The target is a CO dehydrogenase flavoprotein C-terminal domain-containing protein from a Desulfobacteraceae bacterium.

Target sequence: MQQTEVLTQIKIPKMVPHTGMAFQKIGRVAQDIAVANAAALLVMDKKVCRKCVLAVGAVAPVPLRLKNIEKFIEGEEISPGLLDKVGNMVQEEVSPITDVRSTKEYRRMVIGVLVKRAIKQALSSLD

Starting minibinder: FKVSRYNINELRLILALMEDMDEAINLEFTLRNEDTGEERKVIERFSREQLQEFIERLERELQ

A model of the two together, with the target as the first chain:
């Protein structure tokens, strides 16, 4: 058994057509656990979002699906105004804690930013 | 290979994204040899059920 290898990165390679996926994270250097992370999966029909799946981590005891926000996005064109509303909605739906890595206030602010970034990056992956 | 709690949390985020998916996805893992620093990439394909089982196995190994 080869015990000397460590998993350092997980990527999702090219998805099926019209589907984009992205991860965003922020963490301290040399930490195993992220301060916050987010993932987005989008299925687009032209400019309209047909399906949206959003998950966030390190801001709840387990990864949290943001189903209300997903429904808010589905059927819409994704605009800067829509993303601003999404960022605020994310902050209201999470329950972060304060620990040695970060405060709950910082995690709440950051996770809103990370979700917006994940959506933007997922859209850019559709090229 | 060895995984951290951080890696398992990433996999659980991916599993959460797959909740309503019927299709399997490819995951690309980068593995680093701790002795030499050499990296290699492995592509694995997971259905939602296969990923769930993989995560459960990894969690048992961490305990």
């Amino acid at each position: 058994m080869q015990q000397t290898e460590v998993l350092t990165q997980i990527k999702i390679p090219k998805m099926v057509p019209h589907t984009g996926m992205a991860f965003q994270k922020i963490g301290r250097v040399a930490q195993d656990i992220a301060v916050a992370n987010a993932a987005a999966l989008l299925v687009m029909d032209k400019k309209v979002c047909r399906k949206c799946v959003l998950a966030v981590g390190a801001v709840a005891p387990v990864p949290l699906r943001l189903k209300n926000i997903e429904k808010f996005i589905e059927g819409e064109e994704i605009s800067p105004g829509l993303l601003d509303k999404v960022g605020n909605m994310v902050q209201e739906e999470v329950s972060p804690i304060t620990d040695v890595r970060s405060t709950k206030e910082y995690r709440r602010m950051v996770i809103g930013v990370l979700v917006k970034r994940a959506i933007k990056q997922a859209l850019s992956s559709l090229d | 290979f060895k995984v951290s709690r951080y890696n398992i949390n990433e996999l659980r985020l991916i599993l959460a994204l797959m909740e309503d998916m019927d299709e399997a996805i490819n995951l690309e893992f980068t593995l680093r040899n701790e002795d030499t620093g050499e990296e290699r990439k492995v592509i694995e394909r997971f259905s939602r059920e296969q990923l769930q089982e993989f995560i459960e196995r990894l969690e048992r190994e961490l305990q």

Every structure and binding effect here is a computed estimate that experiments would have to confirm.

## Variant 1

Incorporating Glu10Ala+Leu13Ala+Glu23Val is predicted to reduce affinity. In the starting binder's first helix, Glu10 forms a salt bridge with target Lys25, and Leu13 rests against target Asn37, Ala55 and Val56. Loop residue Glu23 only grazes the target. The variant has no reliable pose, perhaps because alanine leaves those helix contacts unfilled, so the starting design remains the current lead.

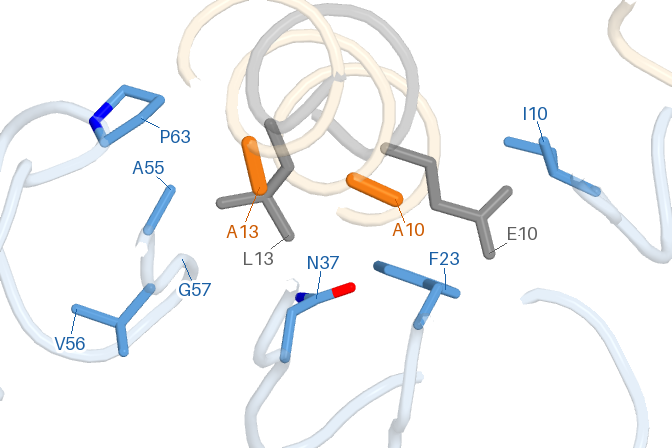
Leu13Ala and Glu10Ala near target Phe23, Asn37 and Ala55, with old side chains gray, new ones orange and target residues blue. Throughout, dashed lines are the polar contacts of just the one model drawn; the discussion ignores those that don't recur across predictions.

## Variant 2

For Arg12Val+Leu13Ile, the computed call is no difference. On the helix, Val12 meets target Pro63, which arginine hardly reached. Ile13 keeps target Ala55 and trades Asn37 and Val56 for Phe23, Gly57 and Pro63. This patch seems to accept another hydrophobe of similar size, but neither edit is kept.

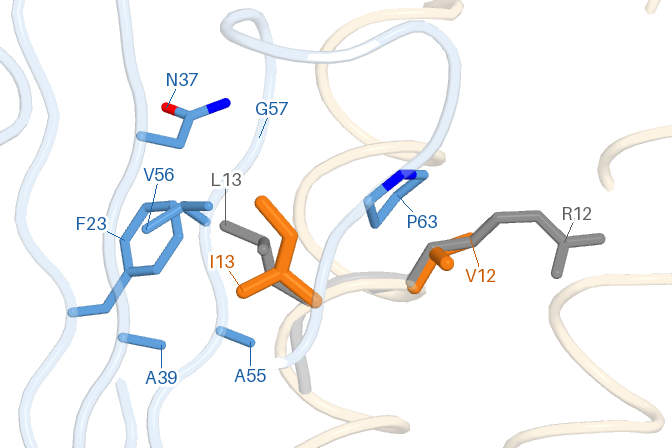
Leu13Ile and Arg12Val with target Phe23, Ala55 and Pro63.

## Variant 3

Modelling Tyr6Pro+Phe29Asn suggests poorer binding. Helix residue Tyr6 hydrogen-bonds to target Lys25 and lies against Asp32, Ile33 and Ala34, whereas proline touches only Asp32. On the binder's first strand, Phe29 covers target Leu7 and Ile10, and the smaller, polar asparagine loses Ile10. Either loss could be responsible.

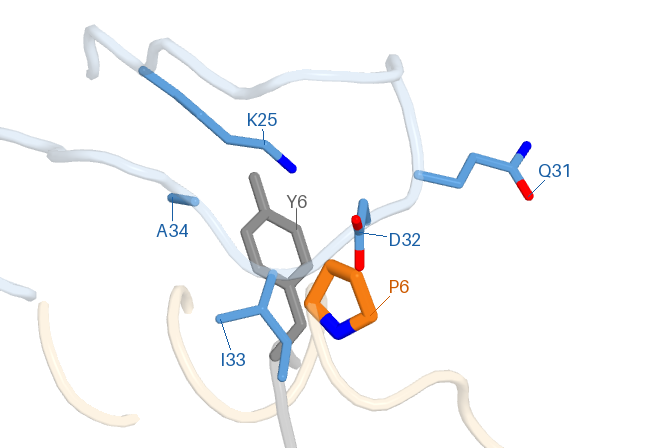
Tyr6Pro with target Lys25, Asp32, Ile33 and Ala34.

## Variant 4

After Leu11Lys+Phe29Leu, the predicted affinity is far lower. Leu11, from the helix, and Phe29, from the strand, both contact target Ile10 in the current lead. The variant finds no dependable pose. Adding a charge and removing a ring may together spoil this hydrophobic cluster.

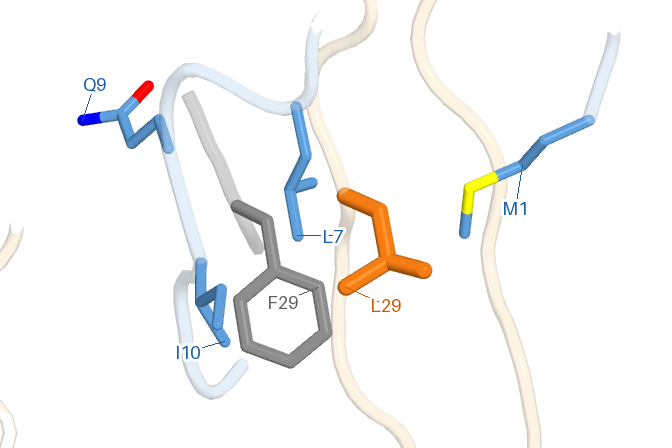
Phe29Leu with target Leu7 and Ile10.

## Variant 5

Incorporating Arg12Lys+Asn33Asp is expected to leave affinity about the same. Lysine, like arginine, only brushes target Pro63. On the strand, Asp33 gains a hydrogen bond to target Thr4, but neighbouring binder Glu34 stops packing there. These look like minor exchanges at the rim, and we keep the starting design.

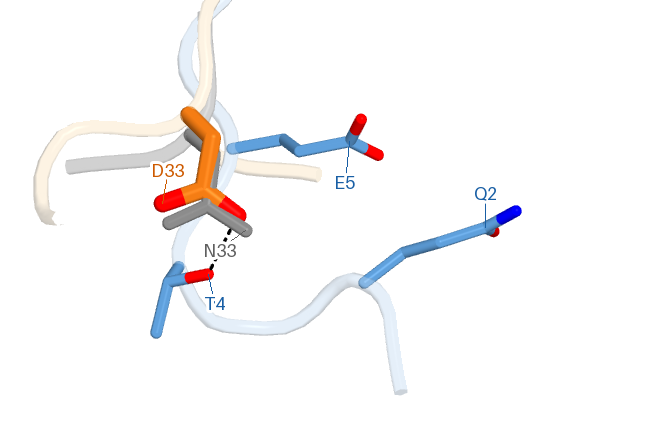
Asn33Asp with target Thr4 and Glu5.

## Variant 6

For Glu10Gln+Ala16Met+Asp20Glu, the predicted call is better. All sit on the helix. Gln10 gives up the salt bridge to target Lys25 and settles against Ile10 and Phe23. Met16 loses alanine's hydrogen bond involving the backbone at target Arg65, but spreads across Ala55, Pro63, Leu64 and Arg65. Glu20 retains the hydrogen bond to target Lys51 and the salt bridge to Arg65, and adds Val53.

Broader packing plausibly outweighs the lost polar contacts, though we cannot credit any single edit. This becomes the current lead.

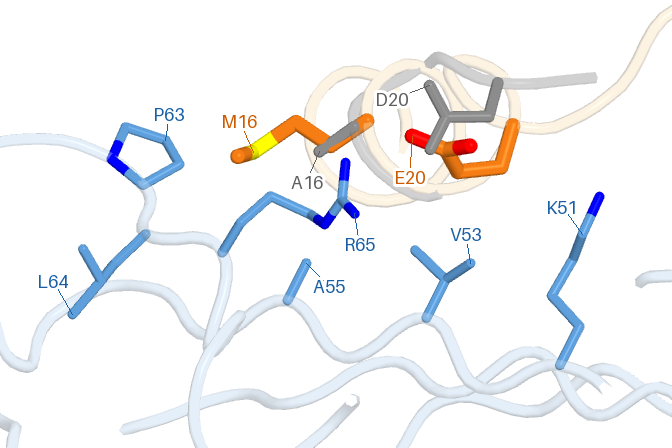
Ala16Met and Asp20Glu with target Lys51, Val53, Pro63 and Arg65.

## Variant 7

Modelling Leu13Arg+Leu17Ala suggests much poorer binding. These leucines lie a helical turn apart on the target's sheet, with Leu13 over Asn37 to Ala39, Ala55 and Val56, and Leu17 over Met21, Ala39 to Leu41 and Val53. No convincing pose emerges. Burying a charge while opening a cavity probably suits this largely nonpolar surface badly.

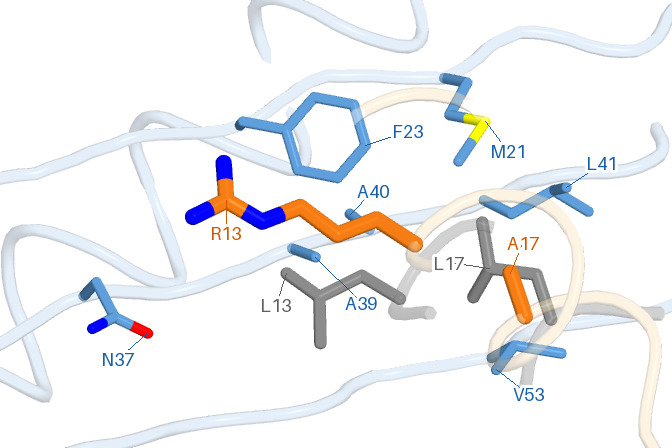
Leu13Arg and Leu17Ala with target Met21, Asn37, Ala39 and Val53.

## Variant 8

After Tyr6His+Leu11Ala+Glu19Asn, the computed affinity is lower. His6 still touches target Lys25 but loses the hydrogen bond and the Ala34 contact. Ala11 no longer holds target Ile10, and Asn19 gives up the salt bridge to target Arg65. Binder Gln10 and Leu27 make new contacts with target Ile10, apparently too little to offset these losses along the helix.

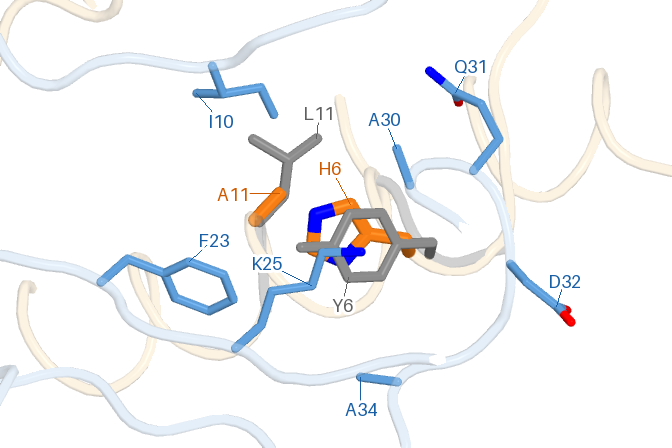
Tyr6His and Leu11Ala with target Ile10, Lys25 and Ala34.

## Variant 9

Incorporating Leu13Arg+Glu19Lys+Glu28Arg is predicted to reduce affinity sharply. With no trustworthy pose, we reason from the current lead. Arg13 would again crowd the sheet, Lys19 would face target Arg65, and strand residue Arg28 would sit beside target Lys11. Both crowding and charge repulsion could contribute.

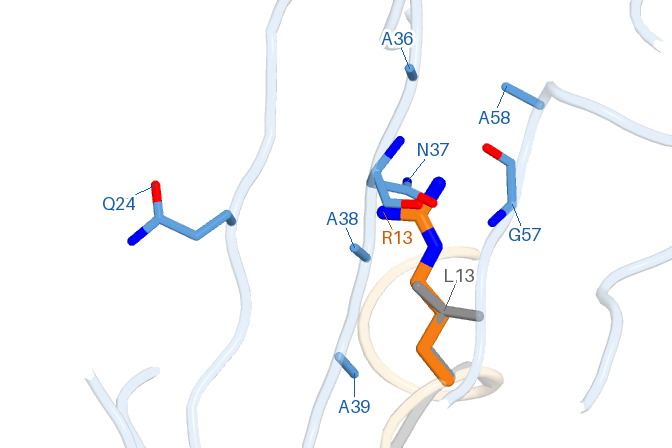
Leu13Arg, laid onto the current lead's pose, with target Asn37, Ala38 and Ala39.

## Variant 10

For Leu17Ile+Glu20Gln, the computed call is far worse. Ile17 keeps most of leucine's contacts but loses target Ala40. Gln20 still hydrogen-bonds to target Lys51, but its salt bridge to Arg65 disappears, as does that of binder Glu19. Leaving Arg65 without acidic partners may be costly, and isoleucine's branching may fit this spot less well.

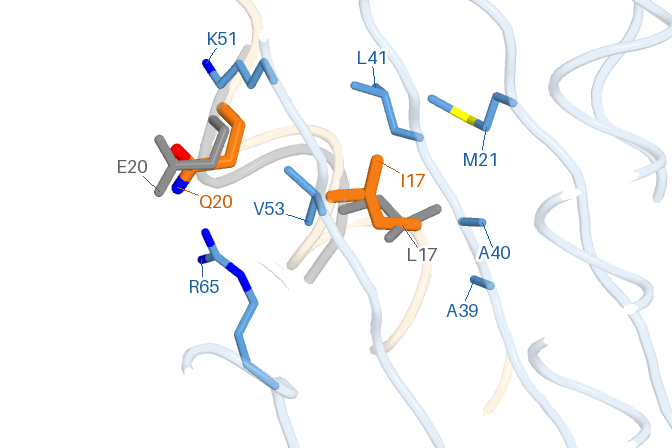
Leu17Ile and Glu20Gln with target Ala40, Lys51 and Arg65.

## Variant 11

Modelling Lys2Arg+Tyr6Asp suggests better binding. In the binder's opening loop, Arg2 preserves the backbone hydrogen bonds to target Glu5 and Leu7, though it no longer touches Thr4. Asp6 replaces tyrosine's hydrogen bond to target Lys25 with a salt bridge and lies against Asp32.

That lysine has lacked an acidic partner on the binder since Glu10Gln, so restoring one is a plausible explanation, although the edits are not tested apart. Both join the current lead.

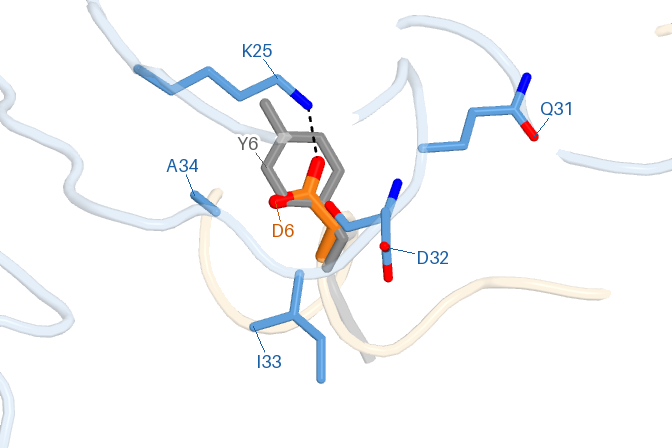
Tyr6Asp with target Lys25, Asp32 and Ala34.

## Variant 12

After Leu13Asn+Glu39Tyr, the predicted affinity is far lower. Asn13 keeps target Phe23 and hydrogen-bonds to Asn37, but abandons Ala38, Ala39, Ala55 and Val56. Position 39, on the binder's second strand, scarcely meets target Thr8 with either side chain. The likelier cause is position 13, where a hydrogen bond seems a poor substitute for hydrophobic packing.

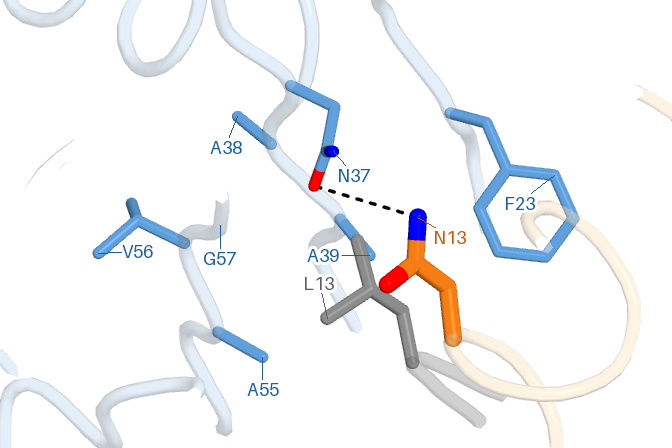
Leu13Asn with target Phe23, Asn37, Ala55 and Val56.

## Variant 13

Incorporating Ala24Pro+Leu31Phe is predicted to boost affinity. Loop position 24 makes no lasting target contact before or after, and strand residue Phe31 meets the same target Glu5 and Leu7 as leucine. Elsewhere, binder Leu17 gains target Leu54, while some packing on target Val6 and Leu7 is lost.

The contacts don't readily explain the gain. Proline might stiffen the loop, or the ring might fit more snugly. We carry both edits forward.

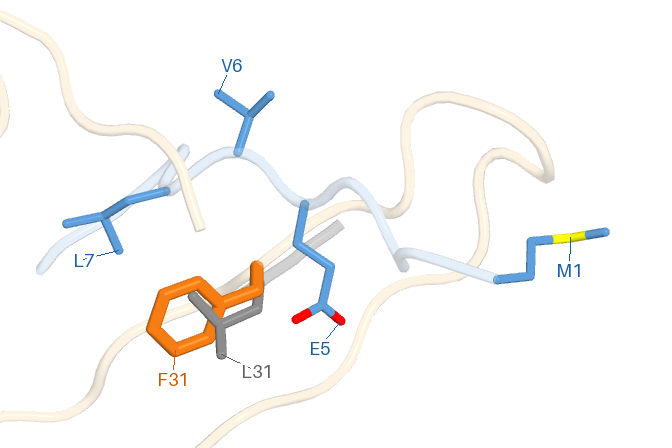
Leu31Phe with target Glu5 and Leu7.

## Variant 14

For Glu28Trp+Phe31Leu, the predicted call is worse. Trp28 preserves the backbone pairing with target Lys11, but its side chain shifts to Pro13. Leu31 still contacts target Glu5 and Leu7. Losing an acid beside Lys11 could matter, as could undoing Phe31, and this variant cannot separate the two.

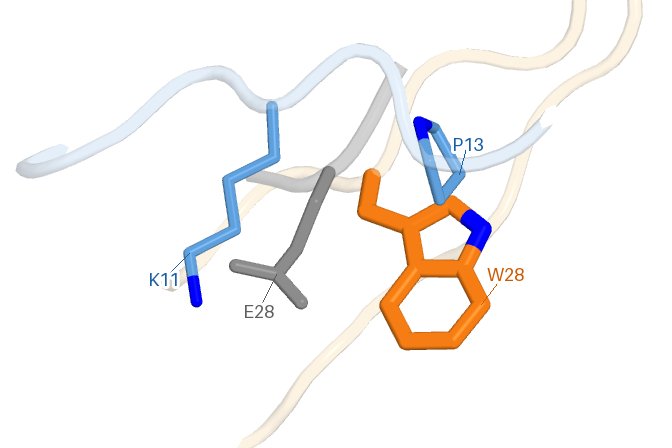
Glu28Trp with target Lys11 and Pro13.

## Variant 15

Modelling Arg2Phe+Asp6Trp suggests much poorer binding. Phe2 keeps the backbone bonds and adds packing on target Val6. In the current lead, Asp6 has a salt bridge to target Lys25 and hydrogen bonds to the backbone of Asp32 and Ala34. Tryptophan covers that area but makes none of these bonds, so bulk probably cannot replace the polar network.

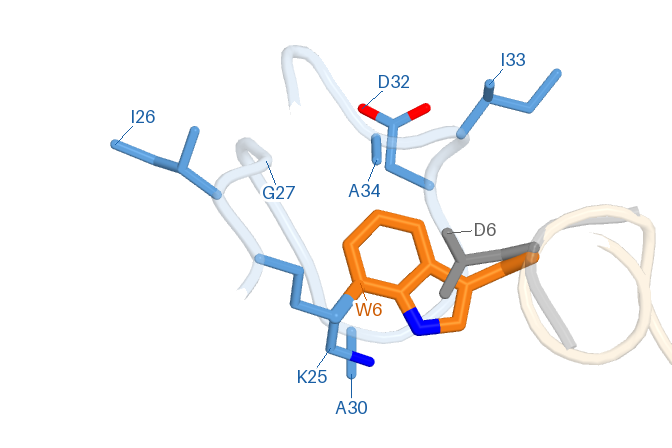
Asp6Trp with target Lys25, Asp32, Ile33 and Ala34.

## Variant 16

After Arg2Gln+Met16Gln+Phe29Leu, the computed affinity is far lower. Gln2 maintains the backbone pairing. Gln16 holds target Ala55 and Pro63 but loses Leu64 and Arg65, while Leu29 still touches target Leu7 and Ile10. Reduced packing at 16 may contribute, and since every variant replacing Phe29 fares worse, its ring may matter too.

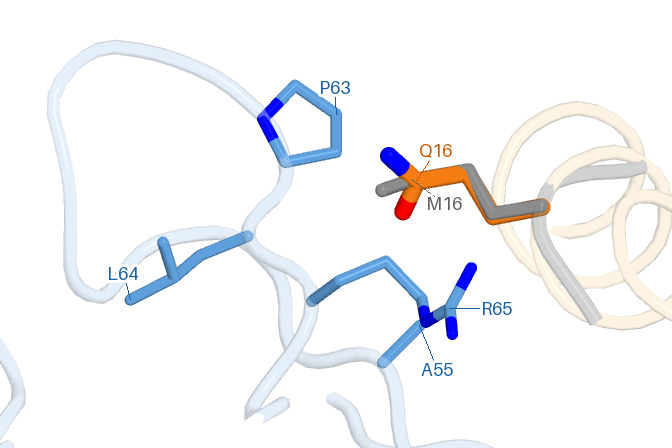
Met16Gln with target Ala55, Pro63, Leu64 and Arg65.

## What the predictions favor

The overall best is variant 13, predicted to bind far better than the start, with a confidently modelled interface. It carries Lys2Arg+Tyr6Asp+Glu10Gln+Ala16Met+Asp20Glu+Ala24Pro+Leu31Phe.

Final sequence: FRVSRDNINQLRLILMLMEEMDEPINLEFTFRNEDTGEERKVIERFSREQLQEFIERLERELQ

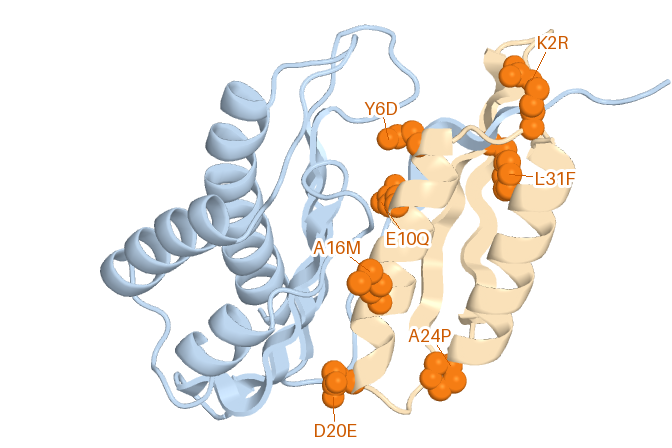
The whole final complex, with the target pale blue, the binder pale orange and side chains that differ from the start as orange spheres.

Because edits come in groups, each positional preference is an inference. The predictions favor a hydrophobic helix face on the target's sheet, with leucine or perhaps isoleucine at binder position 13, leucine at 17, and methionine at 16 reaching target Pro63 and Leu64. Binder Gln10, Leu11 and Phe29 gather around target Ile10, and Phe31 lies against Leu7. Backbone hydrogen bonds from binder positions 2, 28, 30, 32 and 34 hold the target's stretch from Thr4 to Lys11.

Around this core, the models prefer acids facing the target's basic residues: Asp6 for Lys25, Glu19 and Glu20 for Arg65, and possibly Glu28 for Lys11. Binder positions 12 and 33 appear tolerant. The predictions argue against small, polar or charged replacements for the core leucines, removing the ring at 29, a bulky aromatic in place of Asp6, and neutralizing or reversing the charges that face Arg65.